Side-chain variants of a minibinder against a Streptomyces ANTAR domain-containing protein

The target is an ANTAR domain-containing protein from Streptomyces.

Target sequence: MGESEPDRVAALQAEVHQLKEAMASHAVVDQAIGMMVALGRVAPDQGWQVLKEVSQHTNIKLRNIAELILIWGRRGDIPAEIRAELEDALDRYGPTQVPGSEES

Starting minibinder, 69 residues: QPLTEADRREDLFLEGEFAFSFSITAPYRKGREAEREEARRIFLRLRDDPDLAEEARAYLEELERRAAQ

Modelled complex:
Amino acid sequence: MGESEPDRVAALQAEVHQLKEAMASHAVVDQAIGMMVALGRVAPDQGWQVLKEVSQHTNIKLRNIAELILIWGRRGDIPAEIRAELEDALDRYGPTQVPGSEES
Amino acid sequence: QPLTEADRREDLFLEGEFAFSFSITAPYRKGREAEREEARRIFLRLRDDPDLAEEARAYLEELERRAAQ
Repeated sequence: MGESEPDRVAALQAEVHQLKEAMASHAVVDQAIGMMVALGRVAPDQGWQVLKEVSQHTNIKLRNIAELILIWGRRGDIPAEIRAELEDALDRYGPTQVPGSEES
Repeated sequence: QPLTEADRREDLFLEGEFAFSFSITAPYRKGREAEREEARRIFLRLRDDPDLAEEARAYLEELERRAAQ
């Protein structure tokens, strides 16, 4: 005997919840990429690489890193460890401006 | 909170989705090609995942369709 009707409803409800959570995570990460574009003067795909590296180095999931970045943009507060990882990653991917050199 | 296996799969799926998006929208052909290869690699890893297989296979089919054009 397969699933009962309440079991099917519960399974579908869990699937809807999972899809809504995935959509929310995608949107928050998109917004944080925009922050990296602005702060690092990088292309969107480079901003994405920054987020991946920070998540990997801190062992914090991507959505949570993105949320911390958005709070930082609103309030100026970010854990120092996260800020240091962001700065290191932006130095690897973003442009470094040196006054009076190499521009043309 | 330590990352769970579900967290790692969720993050990997996001990586695949962003690679797929940039495979379309990146401004330069080499960039789009690199993102396409990355998306393919990720979704091949997820092709038989109990929870993500349908989505991964749909992305793989679309990637193949785009490569044929």

All structures and binding outcomes below come from computed models of the complex rather than from measurement.

The first variant carries D11E, and its predicted binding is weaker than that of the starting design, which remains the template (the best design so far). Binder D11, in helix 1, lies against target K61 and L62 and hydrogen bonds to the L62 backbone. With glutamate, the binder cannot be placed reliably on the target. The charge is the same, so the extra methylene probably carries the carboxylate out of position.

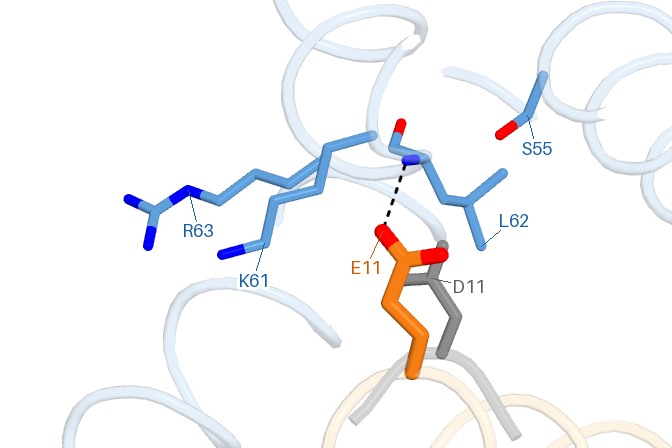
D11E beside target S55, K61, L62 and R63, with the old side chain in gray, the new one in orange and target residues in blue. Dashes in these pictures mark polar contacts in a single prediction; the text follows the consensus of the predictions, so the two can differ.

E55L renders the binder much stickier toward the target in the prediction. In binder helix 3, E55 only grazes target L19, whereas leucine rests against it, and binder L3 gains contact with target I60. A nonpolar side chain is plausibly a better neighbor for a leucine than a carboxylate is. This variant becomes the template.

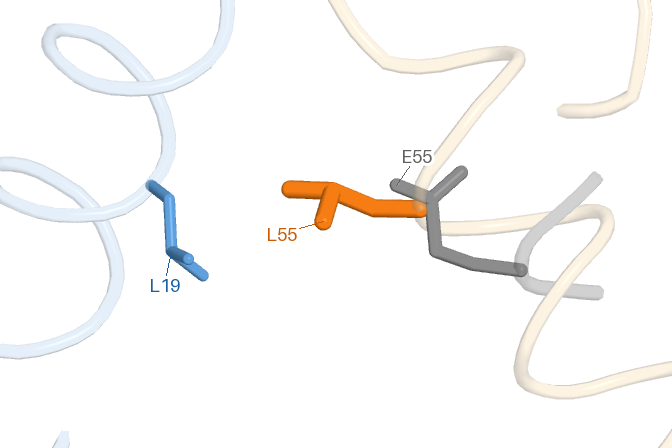
E55L shown with target L19.

Following F22K, the modelled complex shows impaired binding. F22, in binder helix 1, sits against target P44, D45 and W48. Lysine exchanges this packing for a salt bridge to D45, which apparently does not repay the loss of an aromatic ring beside proline and tryptophan. The template keeps F22.

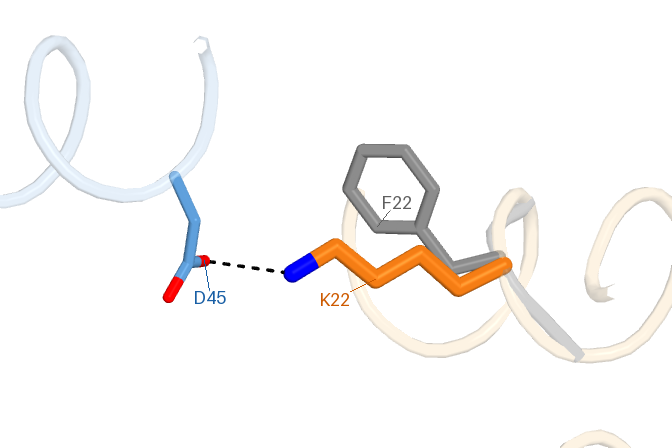
F22K near target D45, with the old binder laid onto the new pose.

The computed verdict on D11W is greatly reduced binding. The variant has no dependable placement, so no new contacts can be assigned. An indole lacks the carboxylate that suits the backbone of target L62, and it is probably too bulky for the space aspartate fills.

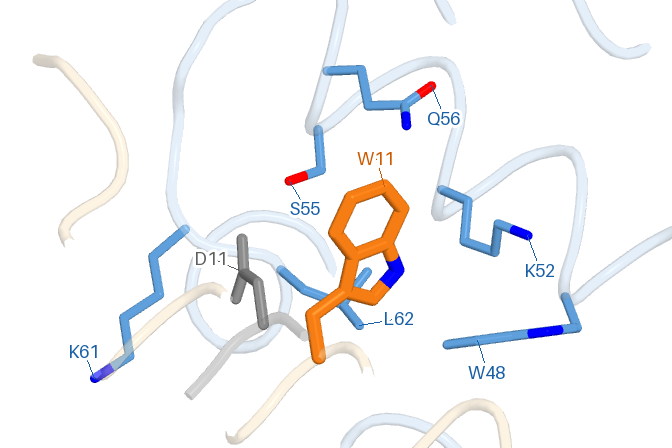
D11W among target W48, K52, S55, Q56, K61 and L62.

With F18A, the binder is predicted to hold the target more loosely than the template does. F18 projects from binder helix 1 onto target H26, V29, D30, I33 and W48, and alanine reaches only W48. Nearby, binder L14 shifts from target H26 to V29, binder E15 trades packing against target K52 for a salt bridge, and binder E17 gains a hydrogen bond to target H26. These adjustments do not appear to replace the ring, and the change is set aside.

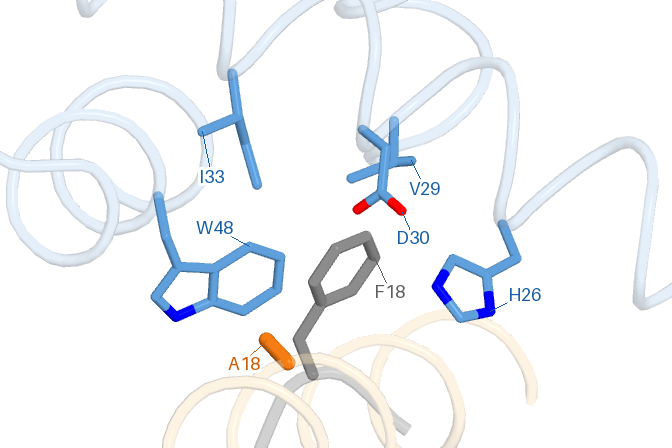
F18A with target H26, V29, D30, I33 and W48.

Under L14E, the expected affinity moves sharply downward. L14, in binder helix 1, contacts target S25, H26 and L62, while the glutamate variant finds no trustworthy position on the target. A likely cause is the cost of taking a charge out of water at a site that a nonpolar side chain had covered.

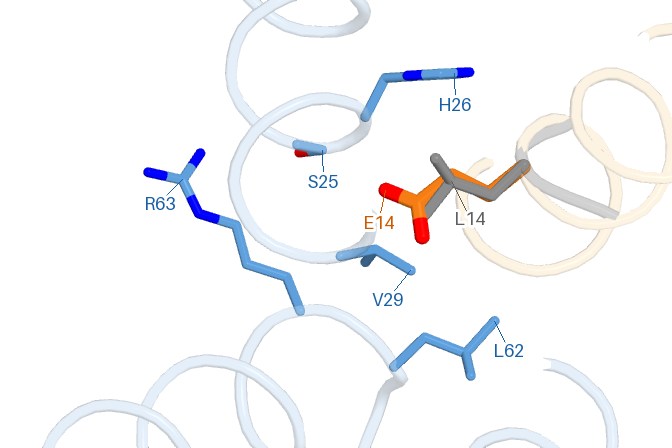
L14E laid onto the earlier design's pose, with target S25, H26, V29, L62 and R63.

For E35Y, predicted binding is greatly improved relative to the template. E35, in binder helix 2, has no stable target contact, and in the starting design it lies near the like charge of target D45. Tyrosine leans on D45 and hydrogen bonds to both D45 and target Q49. Binder E38 also gains a salt bridge to target K52, although binder L3 loses target I60. The benefit probably combines removal of an acid with addition of a neutral ring that can hydrogen bond. E35Y joins E55L in the template.

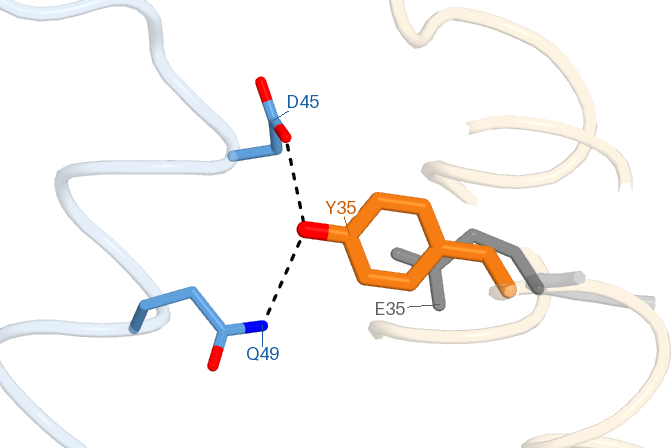
E35Y beside target D45 and Q49.

F22W makes the modelled binder far less sticky toward the target. Tryptophan meets the same target residues as phenylalanine: P44, D45 and W48. Elsewhere, binder E10 loses a hydrogen bond to target S25, and binder D11 and L14 lose their packing against target K61 and L62, respectively. Binder L3 gains target I60, binder L14 gains target W48, and binder E15 forms a salt bridge to target K52. The pattern suggests that the larger ring disturbs the seating of helix 1, and the change is not kept.

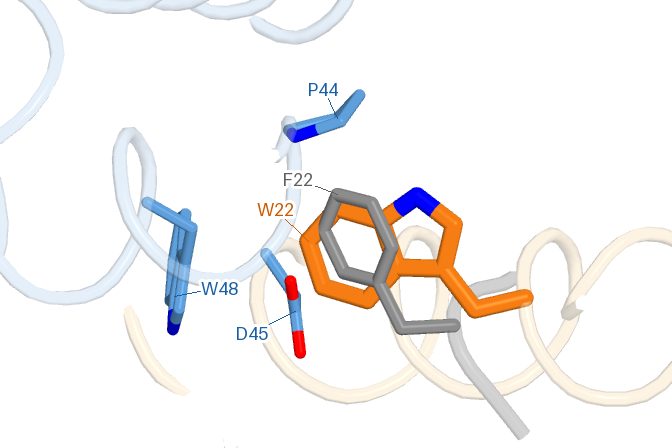
F22W with target P44, D45 and W48.

After F18W, the complex shows severely impaired binding in the prediction. Like phenylalanine, tryptophan touches target H26, V29, D30, I33 and W48, so the contacts do not explain the loss. Together with the alanine result, it suggests a site sized for a phenyl ring.

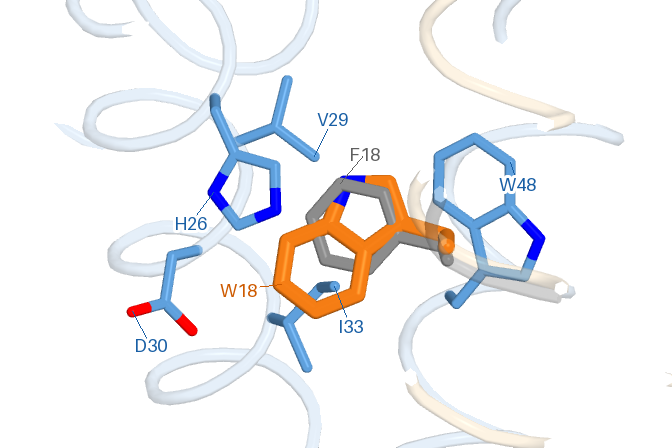
F18W among target H26, V29, D30, I33 and W48.

The predicted verdict on D51Q is essentially unchanged binding. D51, in a binder loop, lies against target Q18, and glutamine only brushes that residue. Neither the charge nor this contact seems to matter much, and the template retains D51.

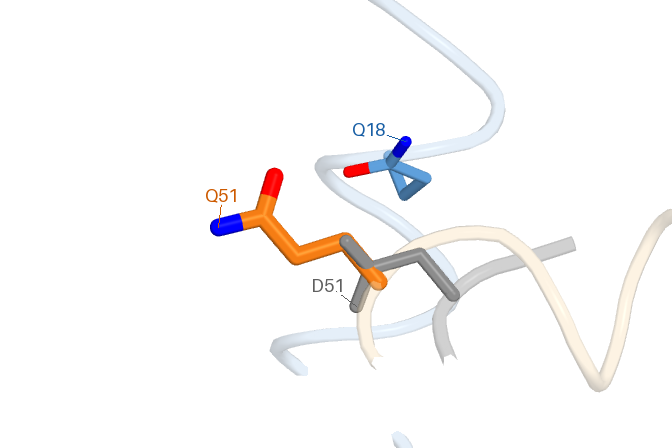
D51Q near target Q18.

As for L52F, the variant is expected to bind about as tightly as the template. L52, in the same binder loop, has no lasting contact with the target, and phenylalanine makes only marginal contact with target Q18. The ring appears to find little surface to cover, and the change is not carried forward.

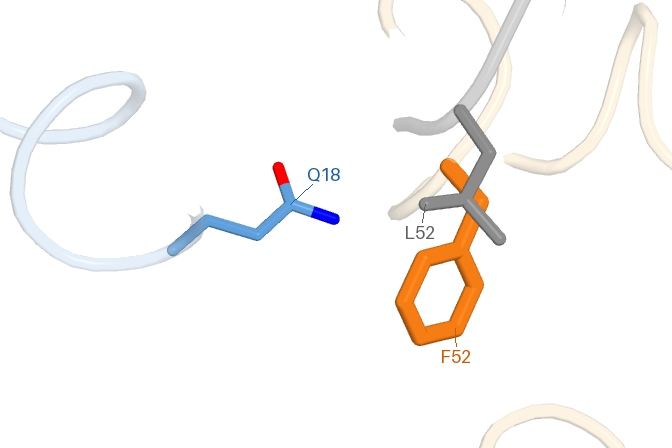
L52F near target Q18.

Under E38W, the computed affinity falls steeply. E38, in binder helix 2, forms a salt bridge with target K52, whereas tryptophan settles against target W48. Binder E15 picks up a salt bridge to K52, but binder Y35 loses its hydrogen bond to target Q49. The new aromatic contact seems to be worth less than the polar arrangement it disrupts, and E38 stays.

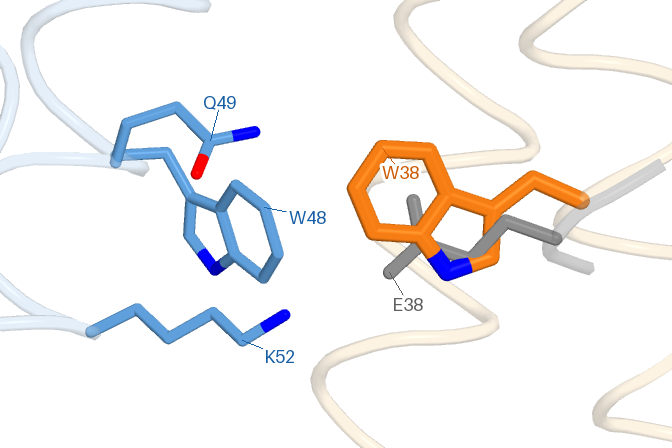
E38W with target W48, Q49 and K52.

For F22H, modelled binding is much weakened relative to the template. Histidine keeps contact with target D45 and W48 but not P44, and binder E10 loses its hydrogen bond to target S25. Since lysine and tryptophan also fare worse, the position appears to depend on both the size and the nonpolar character of phenylalanine.

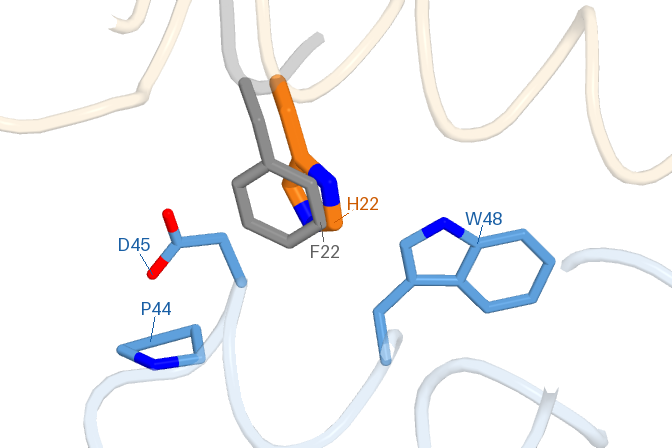
F22H beside target P44, D45 and W48.

D11I is predicted to leave the binder far less sticky. Where aspartate holds target K61 and L62, the isoleucine variant has no well-defined binding position. Its branched hydrocarbon cannot accept a hydrogen bond from the L62 backbone, which may account for the loss.

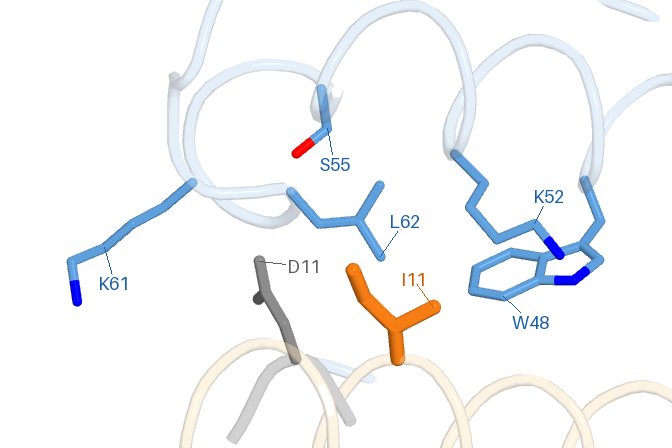
D11I among target W48, K52, S55, K61 and L62.

Following Y28G, the computed complex shows improved binding. Position 28 lies in a binder loop, and neither tyrosine nor glycine makes a persistent contact with the target, so the contacts offer no explanation. Glycine tolerates backbone angles that other residues disfavor and might ease the turn between helices 1 and 2. Y28G enters the template alongside E55L and E35Y.

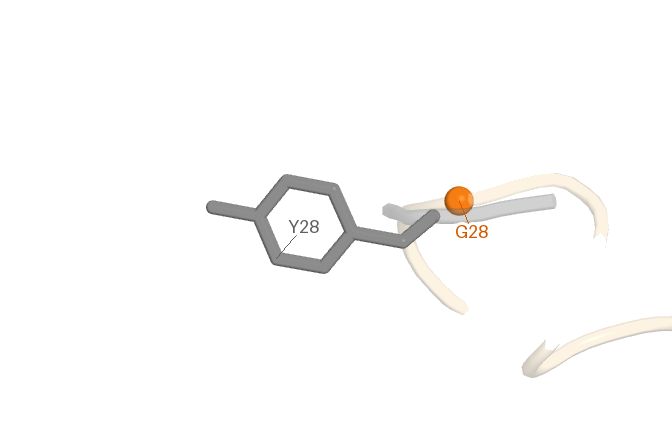
Y28G, with no target residue close enough to be drawn.

The modelled verdict on L14Y is strongly reduced binding. Tyrosine keeps leucine's contacts with target S25 and L62 and adds a hydrogen bond to S25, but it loses target H26. As glutamate is also unfavorable here, the site seems to prefer a compact nonpolar side chain to a polar one. The template keeps L14.

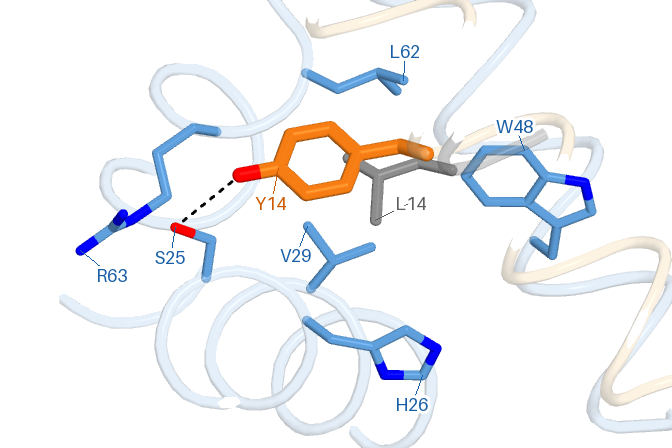
L14Y with target S25, H26, V29, W48, L62 and R63.

With D51E, the binder is predicted to hold the target much as the template does. Both acids only skim target Q18, and a new contact between binder F13 and target A22 brings no evident benefit. As with glutamine, the loop position appears tolerant, and the template is unchanged.

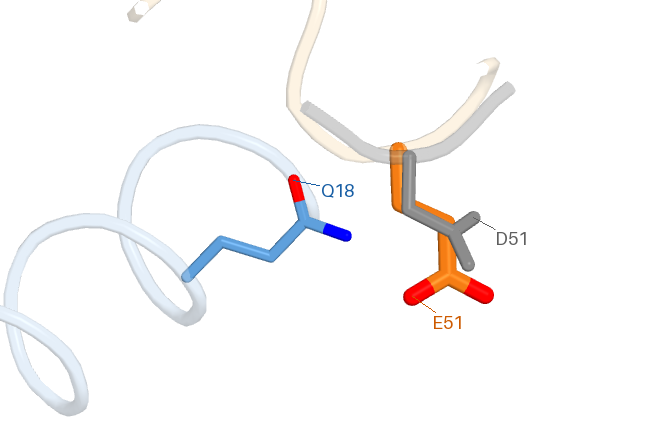
D51E near target Q18.

Under F18A, now made on the template that includes Y35 and G28, the expected affinity drops sharply. Alanine again retains target W48 while giving up H26, V29, D30 and I33, and this time binder Y35 also loses its hydrogen bond to target Q49. The gains elsewhere do not appear to make the ring dispensable.

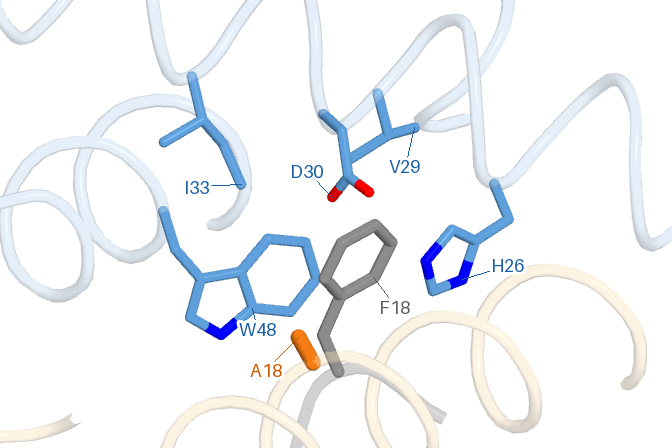
F18A beside target H26, V29, D30, I33 and W48.

For D11Q, computed binding is far weaker than the template's. Glutamine keeps the contact with target L62 and the hydrogen bond to its backbone, and it adds a hydrogen bond to target S55, but it no longer lies against target K61. The backbone bond alone thus seems insufficient. Across glutamate, tryptophan, isoleucine and glutamine, the simplest inference is that this site needs both a short side chain and a negative charge near K61.

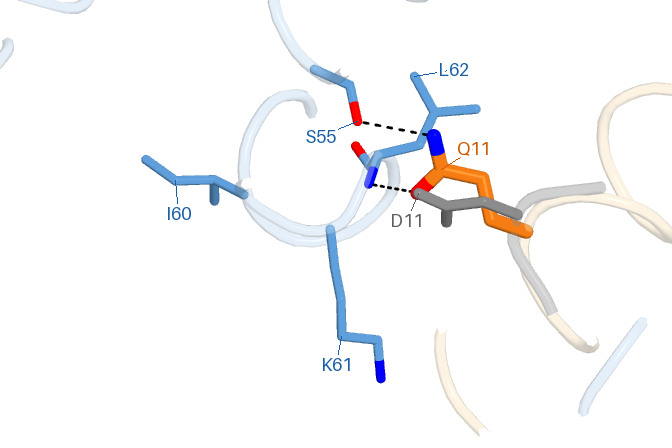
D11Q with target S55, I60, K61 and L62.

The best design of the series carries Y28G, E35Y and E55L. It is predicted to bind far better than the starting design, and its interface is modelled with confidence.

Final sequence: QPLTEADRREDLFLEGEFAFSFSITAPGRKGREAYREEARRIFLRLRDDPDLAELARAYLEELERRAAQ

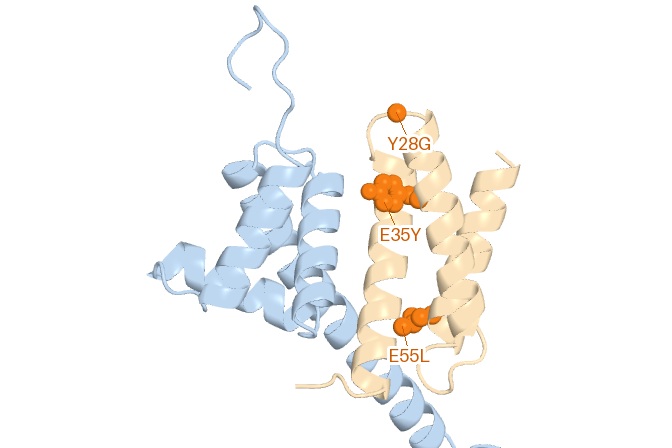
The whole final complex, with the target in pale blue, the binder in pale orange and the side chains that differ from the start as orange spheres.

The predictions favor a binder whose helix 1 carries most of the interface with closely fitted side chains. They favor phenylalanine at position 18, against target H26, V29, D30, I33 and W48, and again at position 22, against target P44, D45 and W48. Leucine suits position 14, between target S25, H26 and L62, and aspartate suits position 11, at the backbone of target L62. Binder D7 and E10 add salt bridges to target K61, although no variant tests them.

On helix 2, the predictions favor polar partners: a neutral, hydrogen-bonding tyrosine at position 35 for target D45 and Q49, and glutamate at position 38 for target K52. Leucine at binder position 55 and glycine at 28 are also preferred, for less certain reasons, since neither is among the steady contacts of the final complex. Binder loop positions 51 and 52 are indifferent to the changes tried. The predictions argue against replacing binder D11, even with a close relative, against a charged or bulky polar residue at 14, against shrinking or enlarging the rings at 18 and 22 or making 22 polar, and against trading the salt bridge at 38 for aromatic bulk.